Engineer: The target is a putative DUF1054-containing protein from Staphylococcus, possibly one domain of it. The site is a largely acidic patch of helix and loop, and the binder is a nanobody.

Target sequence: MLPHFQIGLFRDQLFVMFGIMHEGKNKKEKVKVFDKHFDQLTSLPNDYSVCLDHMKVEKPLIKDFNDEELHEAIDRVKHVKKGEFFISRTLAPSDQRLKSDKVFLQFVEETFDEFLKFYQ

Starting nanobody: QVQLVESGGGLVQAGGSLRLSCAASERDSYGRQMGWFRQAPGKEREFVAAIRRAIGRTDYADSVKGRFTISRDNNKNTISLQMNSLKPEDTAVYYCAASNSRDLTRNEKDFEHWGQGTQVTVSS

The two are predicted to dock like this:
Amino acid sequence: MLPHFQIGLFRDQLFVMFGIMHEGKNKKEKVKVFDKHFDQLTSLPNDYSVCLDHMKVEKPLIKDFNDEELHEAIDRVKHVKKGEFFISRTLAPSDQRLKSDKVFLQFVEETFDEFLKFYQ
Amino acid sequence: QVQLVESGGGLVQAGGSLRLSCAASERDSYGRQMGWFRQAPGKEREFVAAIRRAIGRTDYADSVKGRFTISRDNNKNTISLQMNSLKPEDTAVYYCAASNSRDLTRNEKDFEHWGQGTQVTVSS
Repeated sequence: MLPHFQIGLFRDQLFVMFGIMHEGKNKKEKVKVFDKHFDQLTSLPNDYSVCLDHMKVEKPLIKDFNDEELHEAIDRVKHVKKGEFFISRTLAPSDQRLKSDKVFLQFVEETFDEFLKFYQ
Repeated sequence: QVQLVESGGGLVQAGGSLRLSCAASERDSYGRQMGWFRQAPGKEREFVAAIRRAIGRTDYADSVKGRFTISRDNNKNTISLQMNSLKPEDTAVYYCAASNSRDLTRNEKDFEHWGQGTQVTVSS
């Protein structure tokens, strides 16, 4: 089953995210992609975040987790009925990349290319 | 460069409440953990409370447990300290601090960034 990919606007944050929703089929198996590629996850640029509840604005930065905390967040999907896990990137309303269609599309493309590496 | 700015200090009667706030200057400059320390006149600076930025796990000094609550808002790059049931012995300068320590720590040597402090005075 394919992962959930989304671009959207929520509470004036523009986000691009990729991950496993709690309603998704086989979420416990699918979340293992992040275990398999854990080194890639921890090596993402500093503006990449985790989203643990897609209905909430809060997206803690990956750089702010230690390894044990990040494993725990992934494992929550396996053991908690409403557990979910997304990697995300967001732009504030004032971000200069929103001023140019070409710059914004490049940002989305770069972000998407990074997400696709998890399925290599 | 991280700058930490405290607010919310003041004078309050014993039994009263205050809410301290601390803002970090930039989203990316704020460490893995933030917390509060305090220093009363003539005493060493002591740990009050800390919170892990990513998962929100908290730690409290025994002297404040049950009365103080630390919280965070990562979107605003802030932490807060709700102080209830205040006692004269809580009188101190309260400092916000940030640490890049991998694990939860109470050790002030592990905190790389400090605010200038805000005075809390609890009258009897």

How do they meet?

Analyst: All structures and binding outcomes here are computational estimates, with no measurement behind them. Numbering is sequential along each chain, not by an antibody scheme.

In the binder's CDR2 loop, Arg52, Arg53 and Arg57 form salt bridges with target Glu69, Asp64 and Glu72 respectively, while Ala54 and Ile55 rest against target Phe65. CDR1 lies near target Asp64, and CDR3 reaches Asn66. Each mutant is compared with the parent sequence, meaning the best design so far.

Engineer: What comes of Ser29 to Gly in CDR1, with Phe111 to Tyr in CDR3?

Analyst: Predicted affinity increases, and both swaps enter the parent sequence. Neither position holds a steady target contact before or after. Binder Arg102 gains packing against target Asn66 and a salt bridge to Asp67, so the benefit may be indirect, and neither swap can be credited alone.

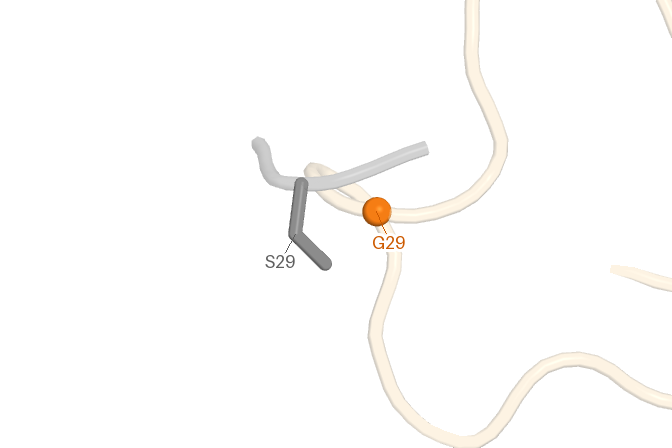
Ser29 to Gly, old side chain gray and new orange, with target residues, blue in close-ups, too distant to appear. Throughout, dashed lines are the polar contacts of just the one model drawn; a bond that most other predictions lack is treated as absent in the text.

Engineer: And Arg52 to Lys, in CDR2?

Analyst: Predicted affinity decreases sharply. Arginine pairs with target Glu69 and hydrogen-bonds to the Asp64 backbone, whereas the mutant cannot be placed reliably. Lysine keeps the charge, so arginine's reach and branched hydrogen-bonding head probably matter.

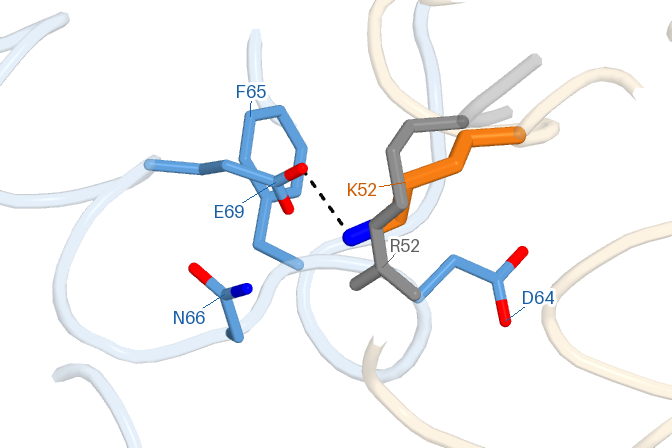
Arg52 to Lys, with target Asp64, Phe65, Asn66 and Glu69.

Engineer: What about its neighbour, Arg53 to Pro?

Analyst: That is predicted to be very harmful. The side chain that paired with target Asp64 is gone, and no convincing binding arrangement emerges. Proline might also distort the loop.

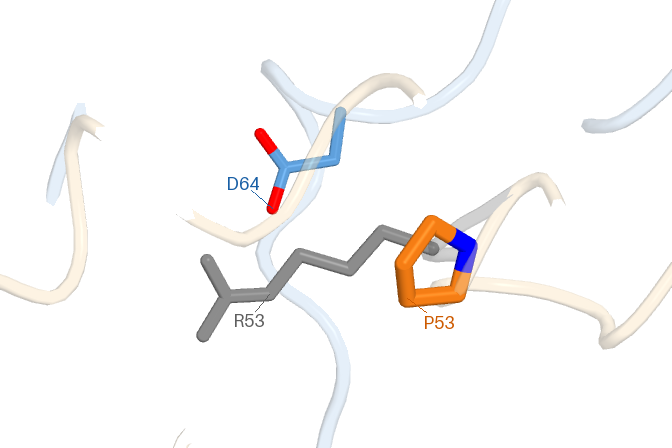
Arg53 to Pro, overlaid on the parent's pose beside target Asp64.

Engineer: Suppose Arg53 to Phe comes with Ile55 to Gln?

Analyst: Predicted affinity decreases greatly, and the binder's placement is uncertain. Phenylalanine cannot form the salt bridge to target Asp64, and glutamine puts a polar group where isoleucine met Phe65 and Glu69. Either could be responsible.

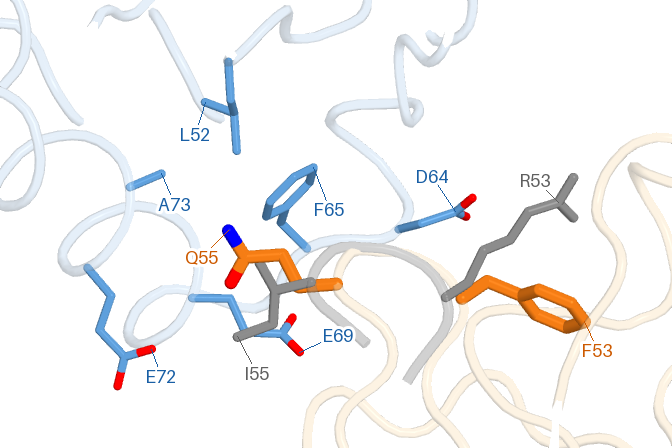
Arg53 to Phe and Ile55 to Gln, near target Asp64, Phe65 and Glu69.

Engineer: How about Arg32 to Trp in CDR1, plus Arg52 to Lys?

Analyst: The pair is predicted to be very harmful, with no dependable docked structure. In the parent, binder Arg32 hydrogen-bonds to the target's Lys63 backbone and lies against Asp64. Since the lysine swap alone does similar damage, tryptophan's effect is unknown.

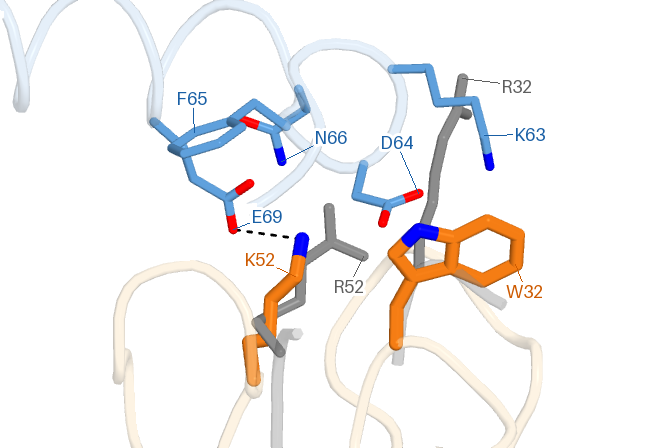
Arg32 to Trp and Arg52 to Lys, near target Lys63, Asp64 and Glu69.

Engineer: What does Ile55 to Leu do?

Analyst: It is predicted to be helpful and is carried forward. Leucine keeps the contacts with target Phe65 and Glu69 and also reaches Glu72, while binder Arg57 settles against Glu69. Branching farther from the backbone seems to fit this surface better while preserving hydrophobicity.

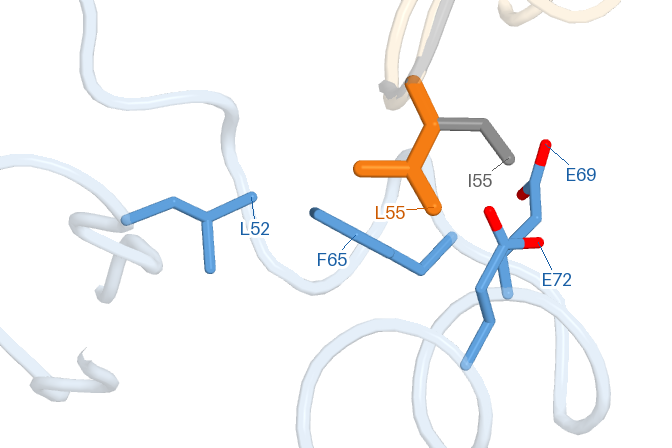
Ile55 to Leu, with target Leu52, Phe65, Glu69 and Glu72.

Engineer: And Arg102 to Lys, in CDR3?

Analyst: Predicted affinity is about unchanged, and the parent sequence keeps arginine. Salt bridges to target Asp67 and Glu68 disappear, but the backbone hydrogen bond from position 102 to Asn66 survives, and binder Arg57 picks up contact with Glu68. Those bridges appear dispensable.

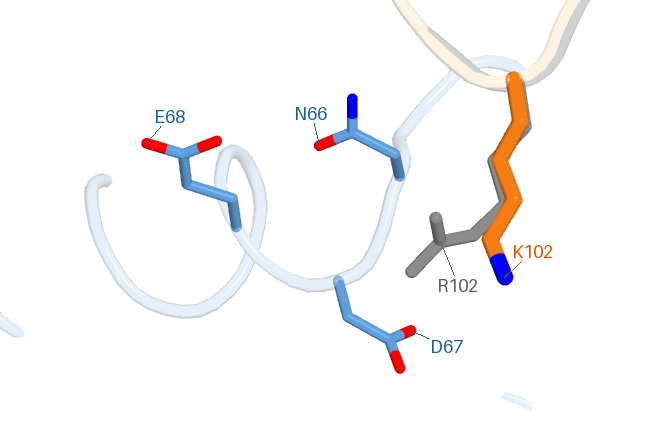
Arg102 to Lys, beside target Asn66, Asp67 and Glu68.

Engineer: What happens with Leu55 to Pro?

Analyst: Predicted affinity decreases steeply. Proline touches target Leu52 and Phe65 but gives up Glu69 and Glu72. Binder Ala54 shifts from target Asp64 to Glu69, and binder Arg52 loses its bond to the Asp64 backbone, suggesting that the rigid ring displaces the loop.

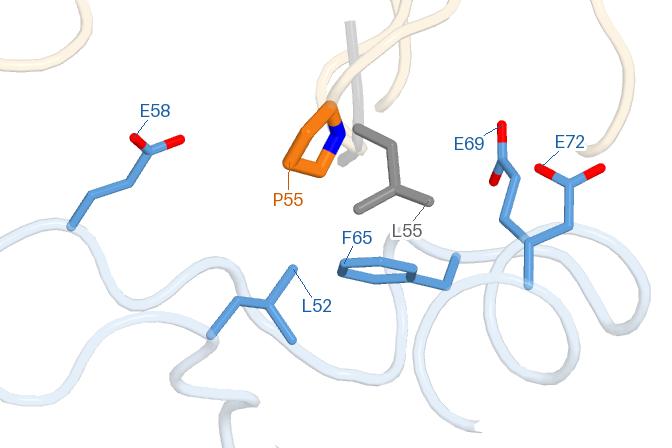
Leu55 to Pro, near target Leu52, Phe65, Glu69 and Glu72.

Engineer: How does Gly31 to Tyr in CDR1 fare with Arg57 to His in CDR2?

Analyst: Predicted affinity increases, so both join the parent sequence. Position 31 only grazes target Asp64 either way. Histidine hydrogen-bonds to target Glu72, replacing arginine's salt bridge there and its packing against Glu69. These contacts don't explain the gain or show which swap supplies it.

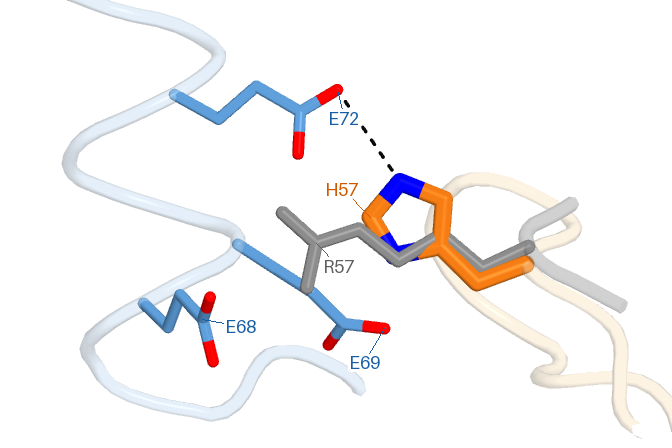
Arg57 to His, with target Glu68, Glu69 and Glu72.

Engineer: What about Tyr30 to Phe in CDR1, with Arg52 to Ile?

Analyst: Together they are predicted to be very harmful, leaving no trustworthy pose. Binder Tyr30 lies against target Lys63 and hydrogen-bonds to Asp64. Phenylalanine lacks its hydroxyl, and isoleucine cannot supply arginine's polar bonds to target Asp64 and Glu69, so the causes are entangled.

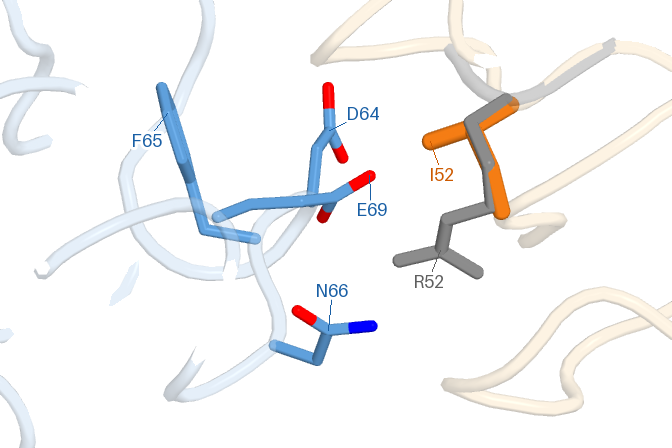
Arg52 to Ile, overlaid on the parent's pose near target Asp64 and Glu69.

Engineer: And Tyr30 to Trp with Leu55 to Asn?

Analyst: There is a large decrease in predicted affinity, and the complex is poorly defined. Tryptophan adds bulk near target Lys63, while asparagine may be too polar to replace leucine against Phe65. This mutant cannot separate those effects.

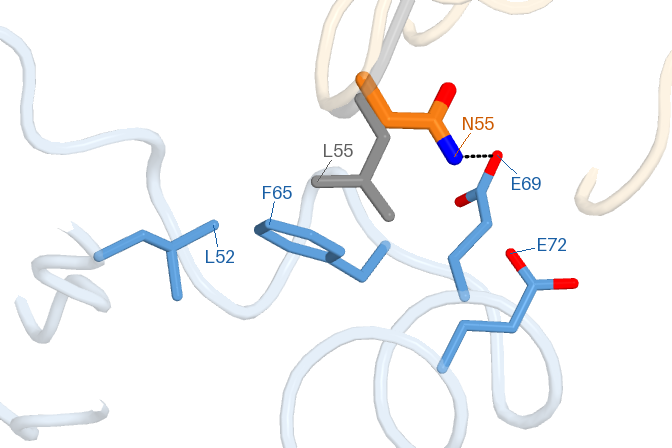
Leu55 to Asn, beside target Leu52, Phe65, Glu69 and Glu72.

Engineer: What of Tyr30 to Gln with Arg52 to Leu?

Analyst: Predicted affinity decreases sharply. Glutamine loses tyrosine's contacts with target Lys63 and Asp64, and the new leucine merely brushes Asn66 and Glu69. Binder Arg53 also stops packing against Asp64. A hydrocarbon side chain plausibly suits this polar spot poorly, though both swaps may contribute.

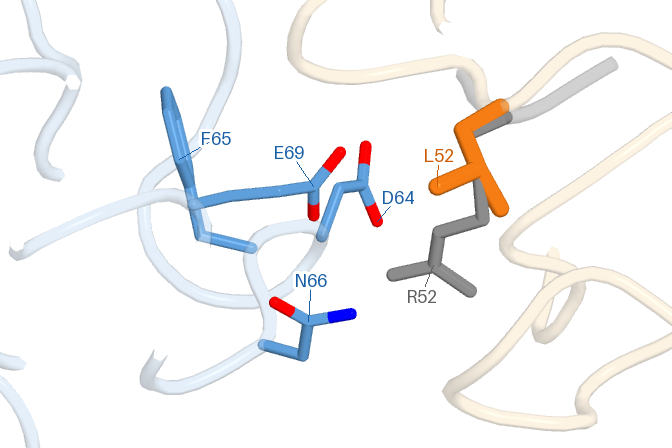
Arg52 to Leu, with target Asp64, Phe65, Asn66 and Glu69.

Engineer: And Tyr30 to Ala alone?

Analyst: It is predicted to be harmless, though without gain, so tyrosine stays. Its contacts vanish, as does binder Arg32's bond to target Lys63, and binder Arg53 comes near that like-charged lysine. New hydrogen bonds may compensate, from the binder's Gly29 backbone to Lys63 and from framework Asn74 to target Glu58. This tolerance points suspicion at positions 52 and 55 in the preceding pairs.

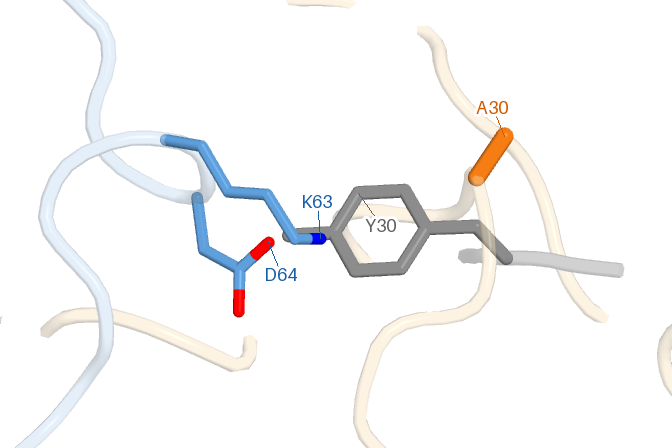
Tyr30 to Ala, beside target Lys63 and Asp64.

Engineer: What follows from Tyr31 to Gly with Arg52 to Ser?

Analyst: The combination is predicted to be very harmful. Glycine loses a faint touch on target Asp64. Serine hydrogen-bonds to Glu69 but replaces neither the salt bridge nor the Asp64 backbone bond. Binder Arg32 and Leu55 gain contacts while Arg102 and Asp103 release target Asn66, suggesting a shifted interface.

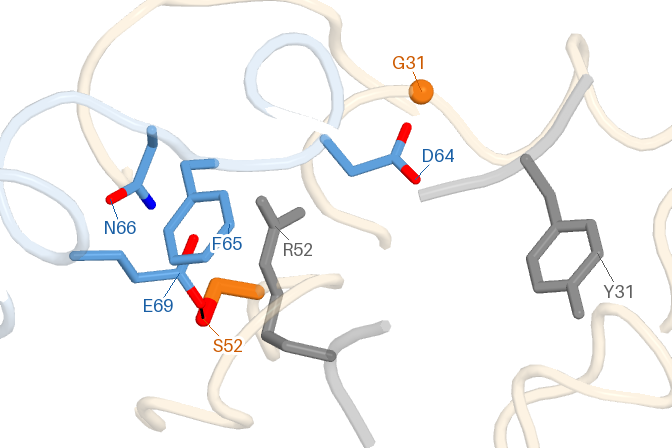
Tyr31 to Gly and Arg52 to Ser, with target Asp64, Asn66 and Glu69.

Engineer: How about Tyr31 to Glu with Leu55 to Phe?

Analyst: Predicted affinity decreases greatly. Phenylalanine extends the packing to target Leu52 and Ala73, and binder Asn74 bonds to Glu58, but binder Arg53 loses its hold on Asp64. Glutamate makes no lasting contact. Its charge may repel the acidic patch, or the larger ring may push CDR2 aside.

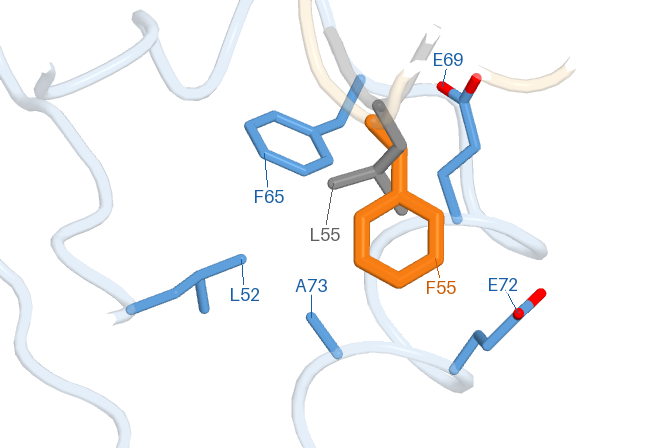
Leu55 to Phe, among target Leu52, Phe65, Glu69, Glu72 and Ala73.

Engineer: What does Tyr30 to Ile do?

Analyst: Predicted affinity holds roughly level, and the parent sequence stands. As with alanine, direct contacts with target Lys63 and Asp64 go, and the binder's Gly29 backbone bonds to Lys63 as Arg32 lets go. Binder Arg102 adds a salt bridge to target Glu68. Other residues again seem to compensate.

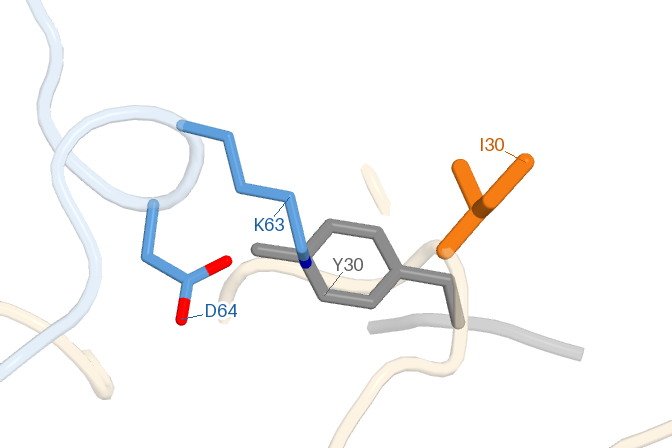
Tyr30 to Ile, with target Lys63 and Asp64.

Engineer: And Arg52 to Gln?

Analyst: That swap is predicted to be very harmful, and no reliable placement results. Glutamine can donate hydrogen bonds, but it is shorter and neutral, so it probably cannot tie target Glu69 to the Asp64 backbone as arginine does.

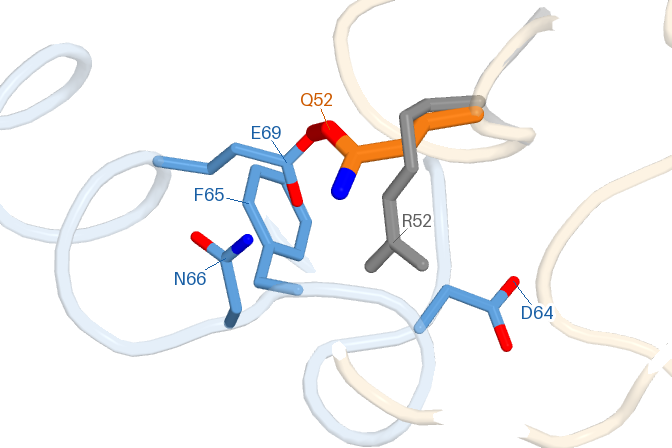
Arg52 to Gln, near target Asp64, Phe65, Asn66 and Glu69.

Engineer: Which design comes out best overall?

Analyst: The one carrying Ser29 to Gly, Gly31 to Tyr, Ile55 to Leu, Arg57 to His and Phe111 to Tyr. Its predicted affinity is far above the starting design's, with moderate confidence in the modelled interface.

Final nanobody: QVQLVESGGGLVQAGGSLRLSCAASERDGYYRQMGWFRQAPGKEREFVAAIRRALGHTDYADSVKGRFTISRDNNKNTISLQMNSLKPEDTAVYYCAASNSRDLTRNEKDYEHWGQGTQVTVSS

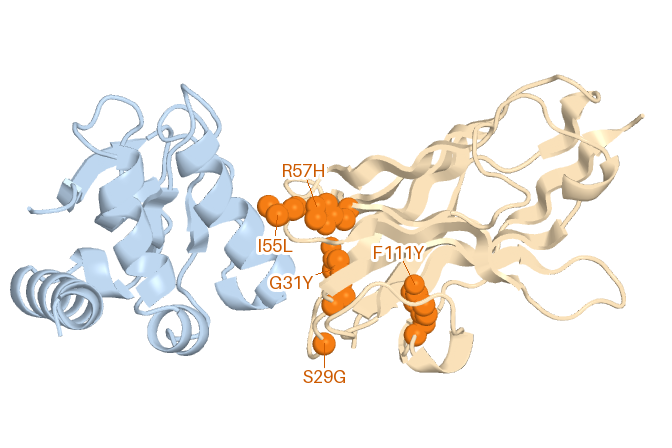
The final complex, target pale blue and binder pale orange, with side chains that differ from the start as orange spheres.

Engineer: So what does this target want from a binder?

Analyst: The predictions favor a CDR2 that combines positive charge with compact hydrophobic packing. Arg52 is the clearest preference, spanning target Glu69 and the Asp64 backbone in a role even lysine fails to fill. Leu55 is favored against target Phe65, Glu69 and Glu72. Arg53 facing target Asp64 also looks worth keeping, although its only isolated replacement is proline.

Around that core, binder Arg32 bonds to target Lys63, His57 to Glu72, and Arg102 and Asp103 to Asn66, but their side-chain requirements are less certain. Position 102 accepts lysine, and position 30 accepts alanine or isoleucine. Gly29 with Tyr111, and Tyr31 with His57, are supported only as pairs.

The predictions argue against replacing Arg52 or putting proline at 53 or 55. More tentatively, since the evidence comes from paired swaps, they disfavor polar or aromatic side chains at 55 and a negative charge at 31.